# Editing a nanobody against a Cys-tRNA deacylase

The surface this nanobody covers is a short beta strand and its surroundings, with exposed backbone groups, a patch of leucine and tryptophan, and an acidic loop residue nearby. It belongs to the Cys-tRNA(Pro)/Cys-tRNA(Cys) deacylase from Cyanobacteriota.

Target sequence: MKTNAARLLDALDIDYGILTYPVDPNNLVAGATADKLGLPHDQVFKTLVIRGDRNGICLAVLAANAQLNLKALAKLTKDRKVLPVPLKEVQPLTGYIRGGVTALACKRHYPTYVDEWIEAHDHIAVSAGMRGAMLWLTPQDYIKATQATVGAIAM

Starting nanobody: QVQLVETGGGLVQAGGSLRLSCAASGRTISKYSIAWFRQAPGTEREFVALIHFLDMTLYADSVKGRFVISRDNDKNMAYLQMNSLKSEDTAIYYCGASRGKEIFPNIDEDEFDYWGQGTQVTVSS

Structure prediction before any mutation:
């Protein structure tokens, strides 16, 4: 597997595994992916592309079944208001398609915020940057690779 | 160069338990996935269990719930705890090691670069 996300992890000498699963183009939600992998829904993490009214685009990373706390995120980003970007903007902003969005190796660097629940696990699954593949790694290595700020951003 | 040696095989009655060990030398197995395969006479070698180097595990349907794979990187060991043994579990058990990163539903023996010589498990009725 040679995604840009995997190449970044290789360049950082980070250990990771690659989990593959069948893709249902009609059901791309992270919870369905967790079911296919046989993993708890709070061990699979989704990446949302968020626009702040002052500071622009950032990435929010949280458990598959958690909801983003927009007010909590806005406080961390120092914006008055943050909102998810429309789906049509995701690929132009990140280089990734829906169901394959990852904070690893986006075509531009964006500030990344990860929900503190990520640290509750020894290992986590995140998108590999393509549909049908997840990366399996420690949360510490993930935070290092994304340079993420950890905070309470899920509800 | 990884050398693997299986131990712990033997004769056991149906319903019993047995623990296989896979001792590695030459290199630490901390960055290797370890798998157990088995082969009964007249059959092809079949997948039993895998533990990825980041500790995710996979099991063949025939052993799920009865067998537990584990590893101890400090001792350079992997283990297969076999419970509720059945006569169809009779086979030579081989441990294999791979640096491959993939965790697939269908683990192929060709993914493994190093193999032990095997240990016989015989389950009597």
């Amino acid at each position: 597997m040679k995604t840009n996300a995997a190449r970044l992890l290789d360049a950082l000498d980070i250990d990771y595994g690659i989990l593959t699963y069948p893709v249902d183009p009609n059901n791309l939600v992270a919870g369905a992916t967790a079911d296919k992998l046989g993993l708890p829904h709070d061990q699979v993490f989704k990446t949302l592309v968020i626009r702040g009214d002052r500071n622009g685009i950032c990435l929010a990373v949280l458990a598959a079944n958690a909801q983003l706390n927009l007010k909590a995120l806005a406080k961390l980003t120092k914006d008055r208001k943050v909102l998810p970007v429309p789906l049509k903007e995701v690929q132009p902003l990140t280089g990734y398609i829906r169901g394959g969005v990852t904070a690893l190796a986006c075509k531009r660097h964006y500030p990344t915020y990860v929900d503190e629940w990520i640290e509750a696990h020894d290992h986590i699954a995140v998108s590999a940057g393509m549909r049908g593949a997840m990366l399996w790694l420690t949360p510490q290595d993930y935070i290092k690779a994304t340079q993420a700020t950890v905070g309470a951003i899920a509800m | 160069q990884v050398q693997l040696v299986e131990t712990g095989g033997g004769l056991v009655q149906a319903g019993g338990s047995l623990r296989l060990s896979c001792a590695a030398s030459g290199r630490t197995i901390s960055k290797y996935s370890i798998a157990w395969f088995r082969q009964a006479p007249g059959t092809e070698r079949e997948f039993v269990a895998l533990i990825h180097f980041l500790d995710m595990t996979l099991y063949a349907d025939s052993v799920k719930g009865r067998f537990v794979i584990s590893r101890d990187n400090d001792k350079n060991m992997a283990y297969l705890q076999m419970n509720s043994l059945k006569s169809e579990d009779t086979a030579i058990y081989y441990c294999g090691a791979s640096r491959g990163k993939e965790i697939f539903p269908n683990i192929d023996e060709d993914e493994f670069d190093y193999w032990g010589q095997g240990t016989q498990v015989t389950v009597s009725s």

All structures and binding changes here are computational predictions, not laboratory observations. Numbering runs sequentially along each chain, not by an antibody scheme.

The binder starts with CDR1 at the target's Asp15, CDR2 around its Trp136, and CDR3 along the strand at its Ile18. Each design is made from the best one so far, called the template.

## Lysine in place of Leu58

Problem: The binder's Leu58, in CDR2, has no lasting contact with the target. How is predicted binding affected by lysine here?

Solution: Positively, and this becomes the template. Lys58 makes no steady contact either, but the binder's Ile103 gains hydrogen bonds to the target's Thr20, and Pro105 settles against that threonine. Any effect is presumably indirect.

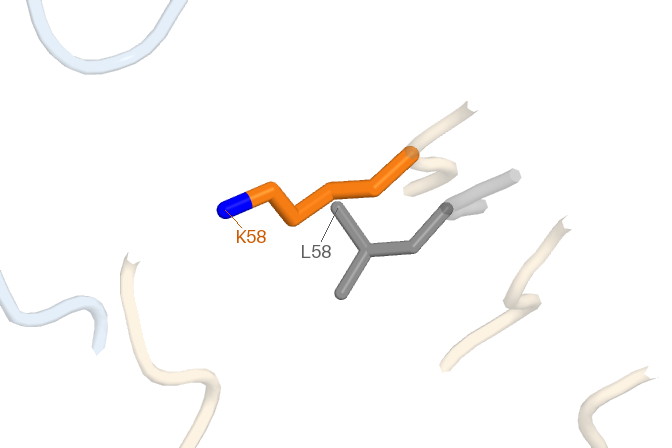
Lysine in place of Leu58, with the old side chain gray and the new one orange; target residues, otherwise blue, are too distant to appear. The close-ups each come from a single predicted structure, whose polar contacts are dashed; a bond that most other predictions lack is treated as absent in the text.

## Tryptophan in place of Met56

Problem: Met56 in CDR2 lies against the target's Leu19, Leu39 and Trp136. Is binding predicted to be tighter or looser with tryptophan?

Solution: Much looser, so the template stays. The binder cannot be placed reliably, leaving no contacts to interpret. The rigid ring may not fit CDR2 as it currently stands.

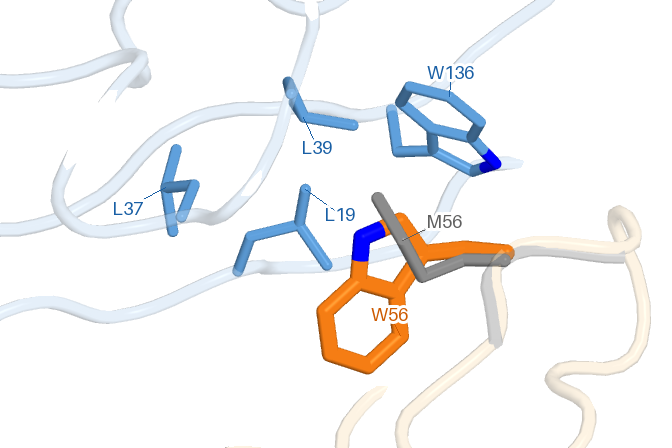
Tryptophan in place of Met56, beside the target's Leu19, Leu37, Leu39 and Trp136.

## Valine in place of Pro105

Problem: Pro105 in CDR3 rests on the target's Thr20. Is valine neutral for predicted binding?

Solution: No, it's detrimental, and proline stays. Val105 only grazes Thr20, and the binder's Ile103 loses a hydrogen bond to it. In this template, proline's rigidity may help hold the loop against the strand.

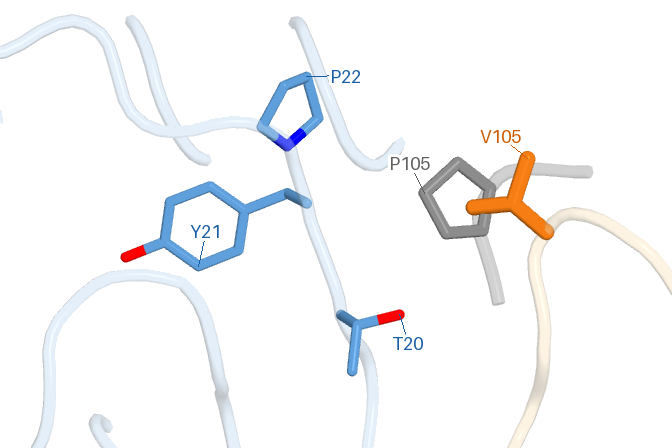
Valine in place of Pro105, near the target's Thr20, Tyr21 and Pro22.

## Glutamate in place of Asn106

Problem: Asn106 in CDR3 has no steady partner on the target. How does glutamate affect computed binding?

Solution: It doesn't, really, and the template is unchanged. Glu106 finds no partner either, so its charge probably faces solvent.

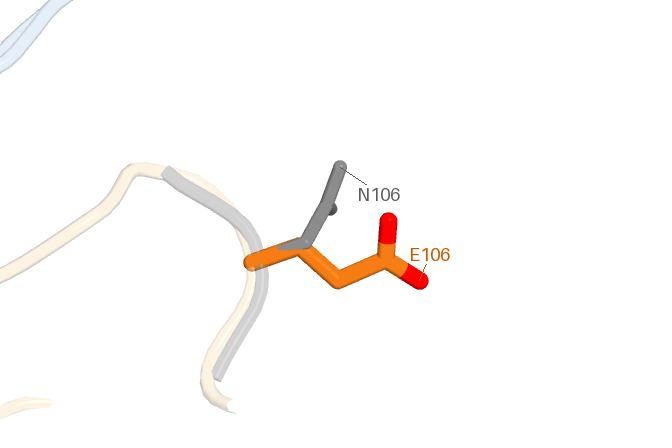
Glutamate in place of Asn106, with no target residue near enough to draw.

## Methionine in place of His52, tryptophan in place of Met56

Problem: In CDR2, His52 skims the target's Gly17 and Trp136, while Met56 meets its Leu19, Leu39 and Trp136. Tighter or looser binding after both edits?

Solution: Tighter, by prediction, and both enter the template. Met52 lies against the target's Gly17 and Leu19. Trp56 keeps the old hydrophobic partners and hydrogen-bonds to the backbone of the target's Leu37. In CDR3, Lys101 gains a salt bridge to the target's Asp10 and Pro105 reaches its Tyr21, while Ile103 leaves its Leu19.

Tryptophan alone fares badly, so Met52 makes the difference, perhaps because a flexible neighbour accommodates the large ring better than histidine does. Methionine alone is untested.

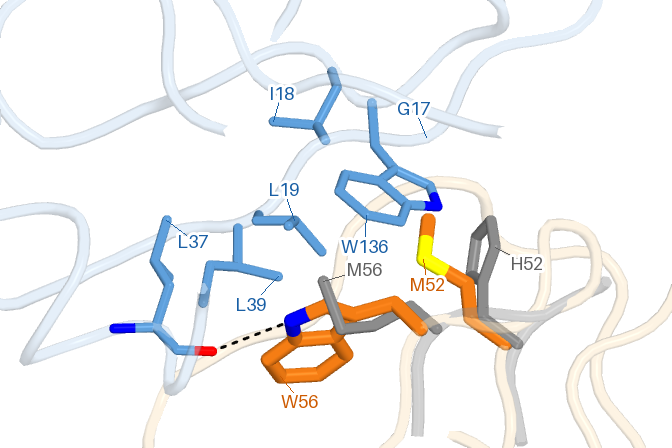
Methionine in place of His52 and tryptophan in place of Met56, with the target's Gly17, Leu19, Leu37, Leu39 and Trp136.

## Asparagine in place of Phe104

Problem: Phe104 in CDR3 just brushes the target's Thr20. Is asparagine neutral as far as modelled binding goes?

Solution: No, it's detrimental, and the edit is dropped. Asn104 touches Thr20 just as lightly, and the binder's Pro105 loses the target's Tyr21. Removing the ring may shift the loop with no new bond to compensate.

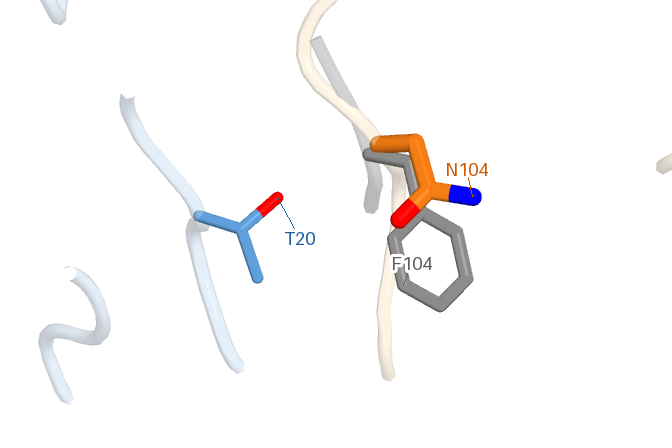
Asparagine in place of Phe104, next to the target's Thr20.

## Aspartate in place of Leu54, leucine in place of Ile103

Problem: Leu54 in CDR2 contacts the target's Tyr16, His123 and Trp136, and its backbone hydrogen-bonds to that tryptophan. Ile103 in CDR3 pairs with the backbone of the target's Ile18 and Thr20. How do these edits affect predicted binding?

Solution: Very negatively. No dependable binding arrangement emerges, and the template stands. Burying a charge among aromatic rings near the target's Asp15 is plausibly costly, but the leucine could also contribute.

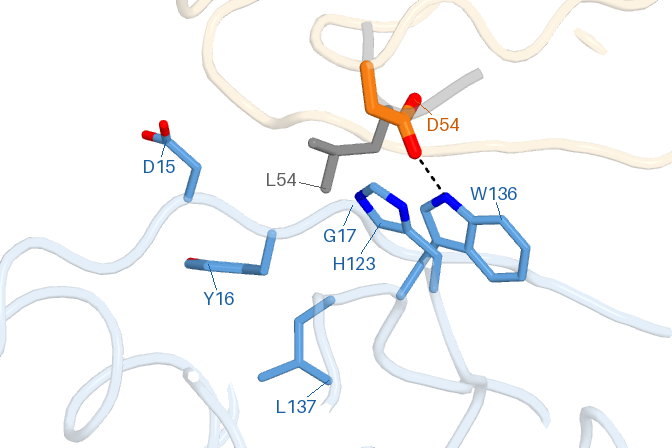
Aspartate in place of Leu54, among the target's Asp15, Tyr16, His123 and Trp136.

## Leucine in place of Glu102

Problem: Glu102 in CDR3 sits against the target's Met1, Ile18 and Thr20. Is computed binding tighter or looser with leucine?

Solution: Far looser, with no trustworthy placement, so glutamate stays. Despite its partly hydrophobic neighbours, this position may need a polar or acidic tip near the target's amino terminus.

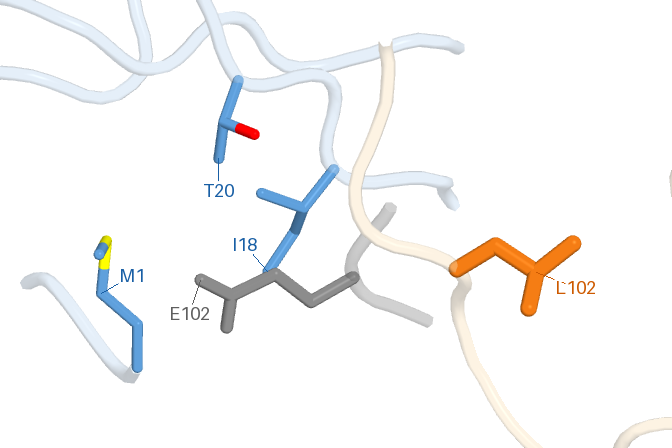
Leucine in place of Glu102, with the target's Met1, Ile18 and Thr20.

## Arginine in place of Lys31

Problem: Lys31 in CDR1 forms a salt bridge with the target's Asp15. Is arginine a neutral change?

Solution: Yes, predicted binding is about the same, and the template keeps lysine. Arg31 makes the same bridge, suggesting that either positive side chain serves.

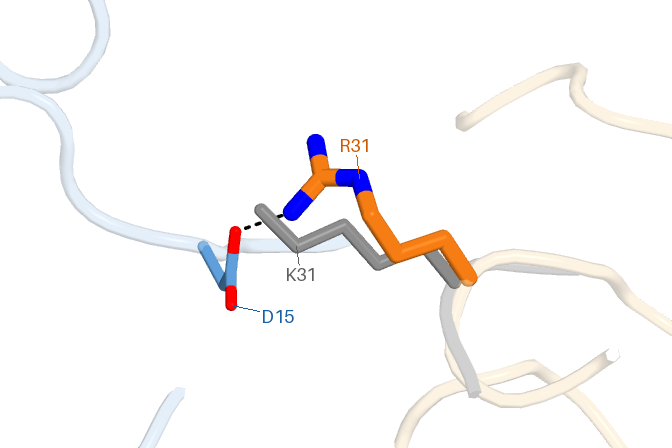
Arginine in place of Lys31, beside the target's Asp15.

## Tyrosine in place of Lys31, leucine in place of Trp56

Problem: The binder's Lys31 pairs with the target's Asp15. Its Trp56 covers the target's Leu19, Leu39 and Trp136 and bonds to the Leu37 backbone. How is modelled binding affected by editing both?

Solution: Negatively, by a wide margin. The complex becomes uncertain, and neither edit is kept. Tyrosine lacks the charge for a salt bridge, and leucine's side chain cannot donate a hydrogen bond. Either loss could matter.

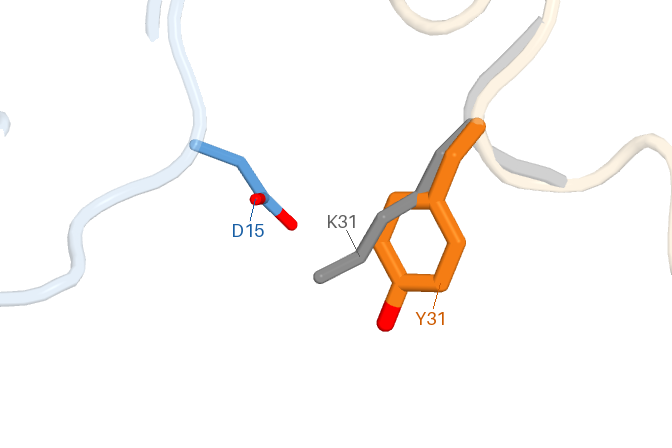
Tyrosine in place of Lys31, laid onto the earlier design's pose near the target's Asp15.

## Glycine in place of Asp55

Problem: Asp55 in CDR2 makes no persistent target contact. Tighter or looser predicted binding with glycine?

Solution: Tighter, giving a new template. Gly55 has no steady contact either, but the binder's Met52 trades the target's Leu19 for Trp136, and Ile103 in CDR3 regains that leucine. Glycine may ease the turn between the binder's Leu54 and Trp56, or shedding the charge may help.

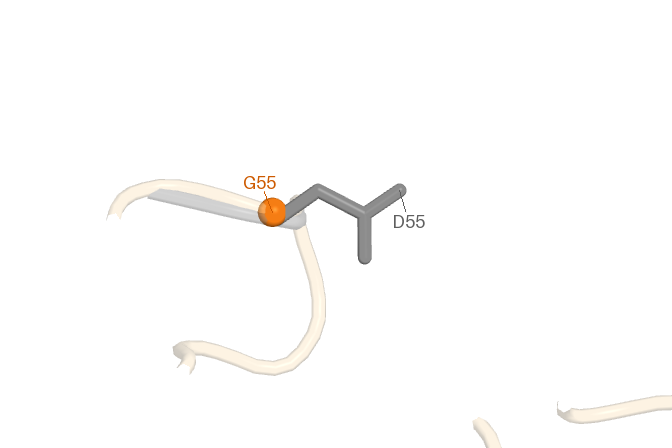
Glycine in place of Asp55, with no target residue close enough to show.

## Valine in place of Pro105, on the current template

Problem: The binder's Pro105 now touches the target's Thr20, Tyr21 and Pro22. Is valine neutral for computed binding in this setting?

Solution: No, it's beneficial, and it is carried forward. Val105 contacts Thr20 and Tyr21 and forms a backbone hydrogen bond with Thr20, which the binder's Phe104 now also leans on. The binder's Met52 shifts from the target's Gly17 to Leu19, Leu54 shifts from the target's His123 to Asp15, and Ile103 loses Leu19 again.

Unlike proline, valine has a backbone NH that can extend strand pairing. The same edit hurts in the earlier template, so the intervening CDR2 edits probably position the binder to use it.

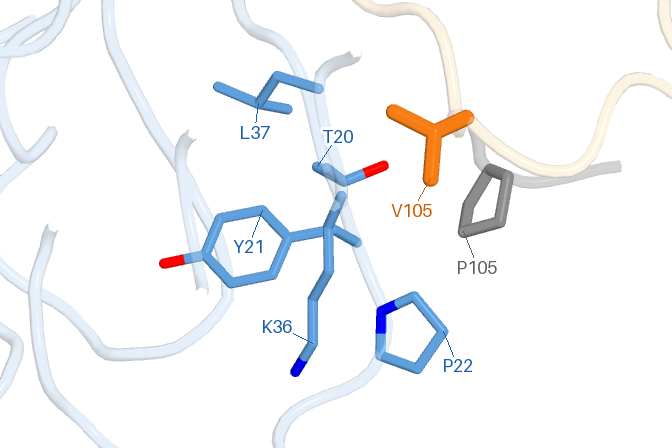
Valine in place of Pro105, with the target's Thr20, Tyr21, Pro22, Lys36 and Leu37.

## Arginine in place of Glu102, leucine in place of Ile103

Problem: The binder's Glu102 touches the target's Met1, Ile18 and Thr20 and hydrogen-bonds to the Met1 backbone. Neighbouring Ile103 pairs with the target strand. How do the two edits affect predicted binding?

Solution: Very negatively, with no convincing docked structure, and both are discarded. Charge reversal may be unwelcome near the amino terminus, and leucine favors strand geometry less than isoleucine does. The two effects cannot be separated here.

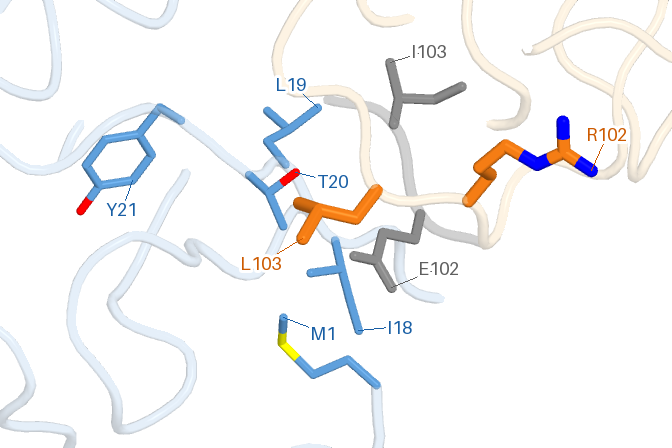
Arginine in place of Glu102 and leucine in place of Ile103, laid onto the earlier design's pose by the target's Met1, Ile18 and Thr20.

## Valine in place of Trp56, isoleucine in place of Lys101

Problem: The binder's Trp56 spans the target's Leu19, Leu37, Leu39 and Trp136. Its Lys101 bridges to the target's Asp10, lies against Tyr16 and pairs with the Ile18 backbone. Tighter or looser modelled binding after these edits?

Solution: Much looser, so the template holds. The binder's position is unresolved. Valine may be too small for the hydrophobic patch, and isoleucine gives up a charge, but neither can be blamed alone.

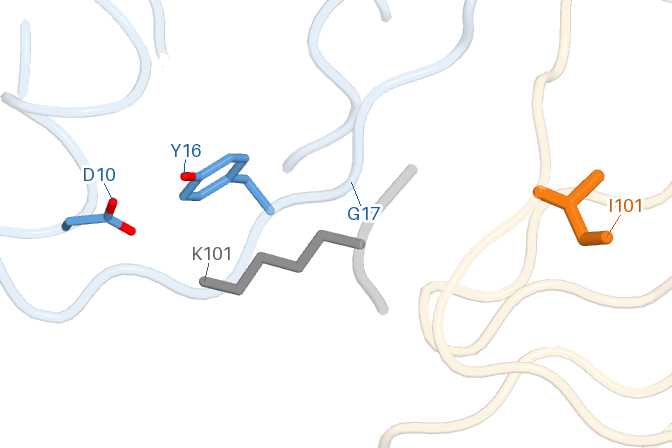
Isoleucine in place of Lys101, laid onto the earlier design's pose by the target's Asp10, Tyr16 and Gly17.

## Asparagine in place of Phe104, glutamine in place of Glu111

Problem: In CDR3, Phe104 now lies along the target's Thr20, Tyr21 and Pro22, while Glu111 has no stable contact. Is this pair of edits neutral for predicted binding?

Solution: No, it's beneficial, and both join the template. Asn104 hydrogen-bonds to Thr20, the binder's Met52 regains the target's Gly17, and Gln111 remains unpartnered. The backbone pairing at Val105 may now bring asparagine within bonding range, though removing the charge at 111 could also explain the gain.

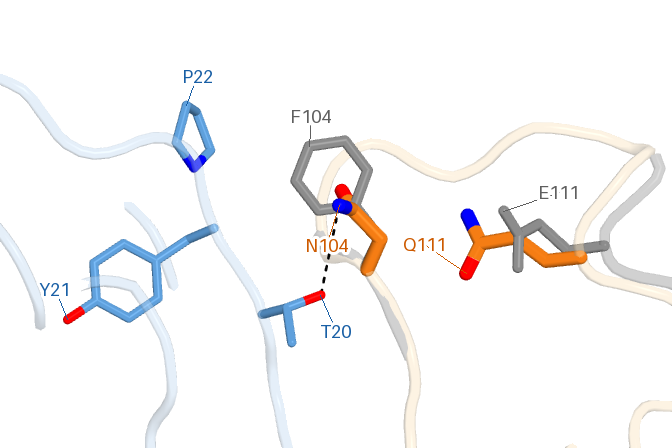
Asparagine in place of Phe104 and glutamine in place of Glu111, with the target's Thr20, Tyr21 and Pro22.

## Arginine in place of Lys31, alanine in place of Glu109

Problem: The binder's Lys31 still bridges to the target's Asp15, and Glu109 in CDR3 has no regular partner. How is computed binding affected by editing both?

Solution: It isn't, really, and neither edit is adopted. Arg31 preserves the bridge and Ala109 makes no steady contact, which fits the similar result.

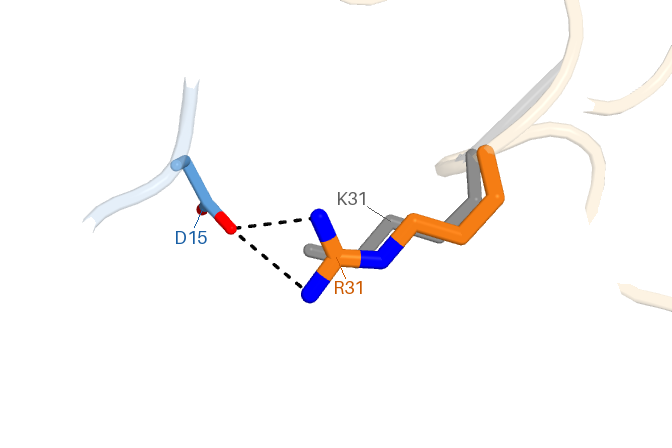
Arginine in place of Lys31, near the target's Asp15.

## The resulting design

The best design carries Met52, Gly55, Trp56, Lys58, Asn104, Val105 and Gln111. It is predicted to bind far better than the start, and its interface is modelled with confidence.

Final sequence: QVQLVETGGGLVQAGGSLRLSCAASGRTISKYSIAWFRQAPGTEREFVALIMFLGWTKYADSVKGRFVISRDNDKNMAYLQMNSLKSEDTAIYYCGASRGKEINVNIDEDQFDYWGQGTQVTVSS

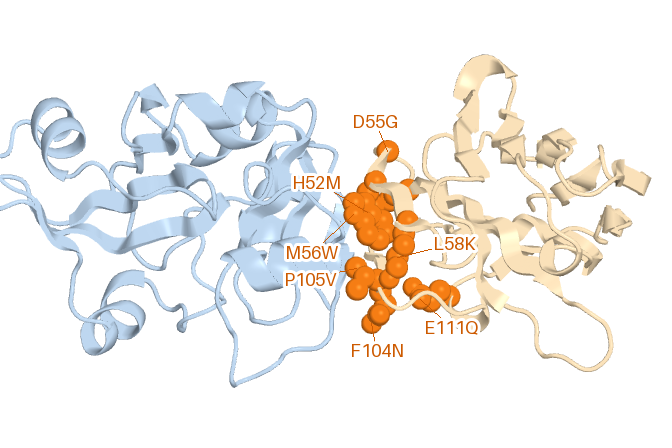
The whole final complex, with the target pale blue, the binder pale orange and side chains that differ from the start as orange spheres.

## What this target wants from a binder

The predictions favor a CDR3 that pairs with the target's strand at Ile18 and Thr20, using the backbone of binder residues Lys101, Ile103 and Val105. They also favor glutamate at 102 and accommodate a small hydrogen-bonding side chain at 104.

In CDR2, they favor hydrophobic cover for the target's Tyr16, Leu19, Leu39 and Trp136: flexible Met52, aromatic Phe53, nonpolar Leu54 and large Trp56, with glycine at 55. Lysine at 58 helps without steady contact. In CDR1, either lysine or arginine at 31 complements the target's Asp15.

The predictions argue against leucine at binder position 102. Less certainly, because the edits come in pairs, they disfavor arginine at 102, aspartate at 54, leucine at 103, leucine or valine at 56, and loss of positive charge at 31 or 101. They also depend on context: Trp56 is favored alongside Met52, Val105 after CDR2 is reshaped, and Asn104 on that later template together with Gln111.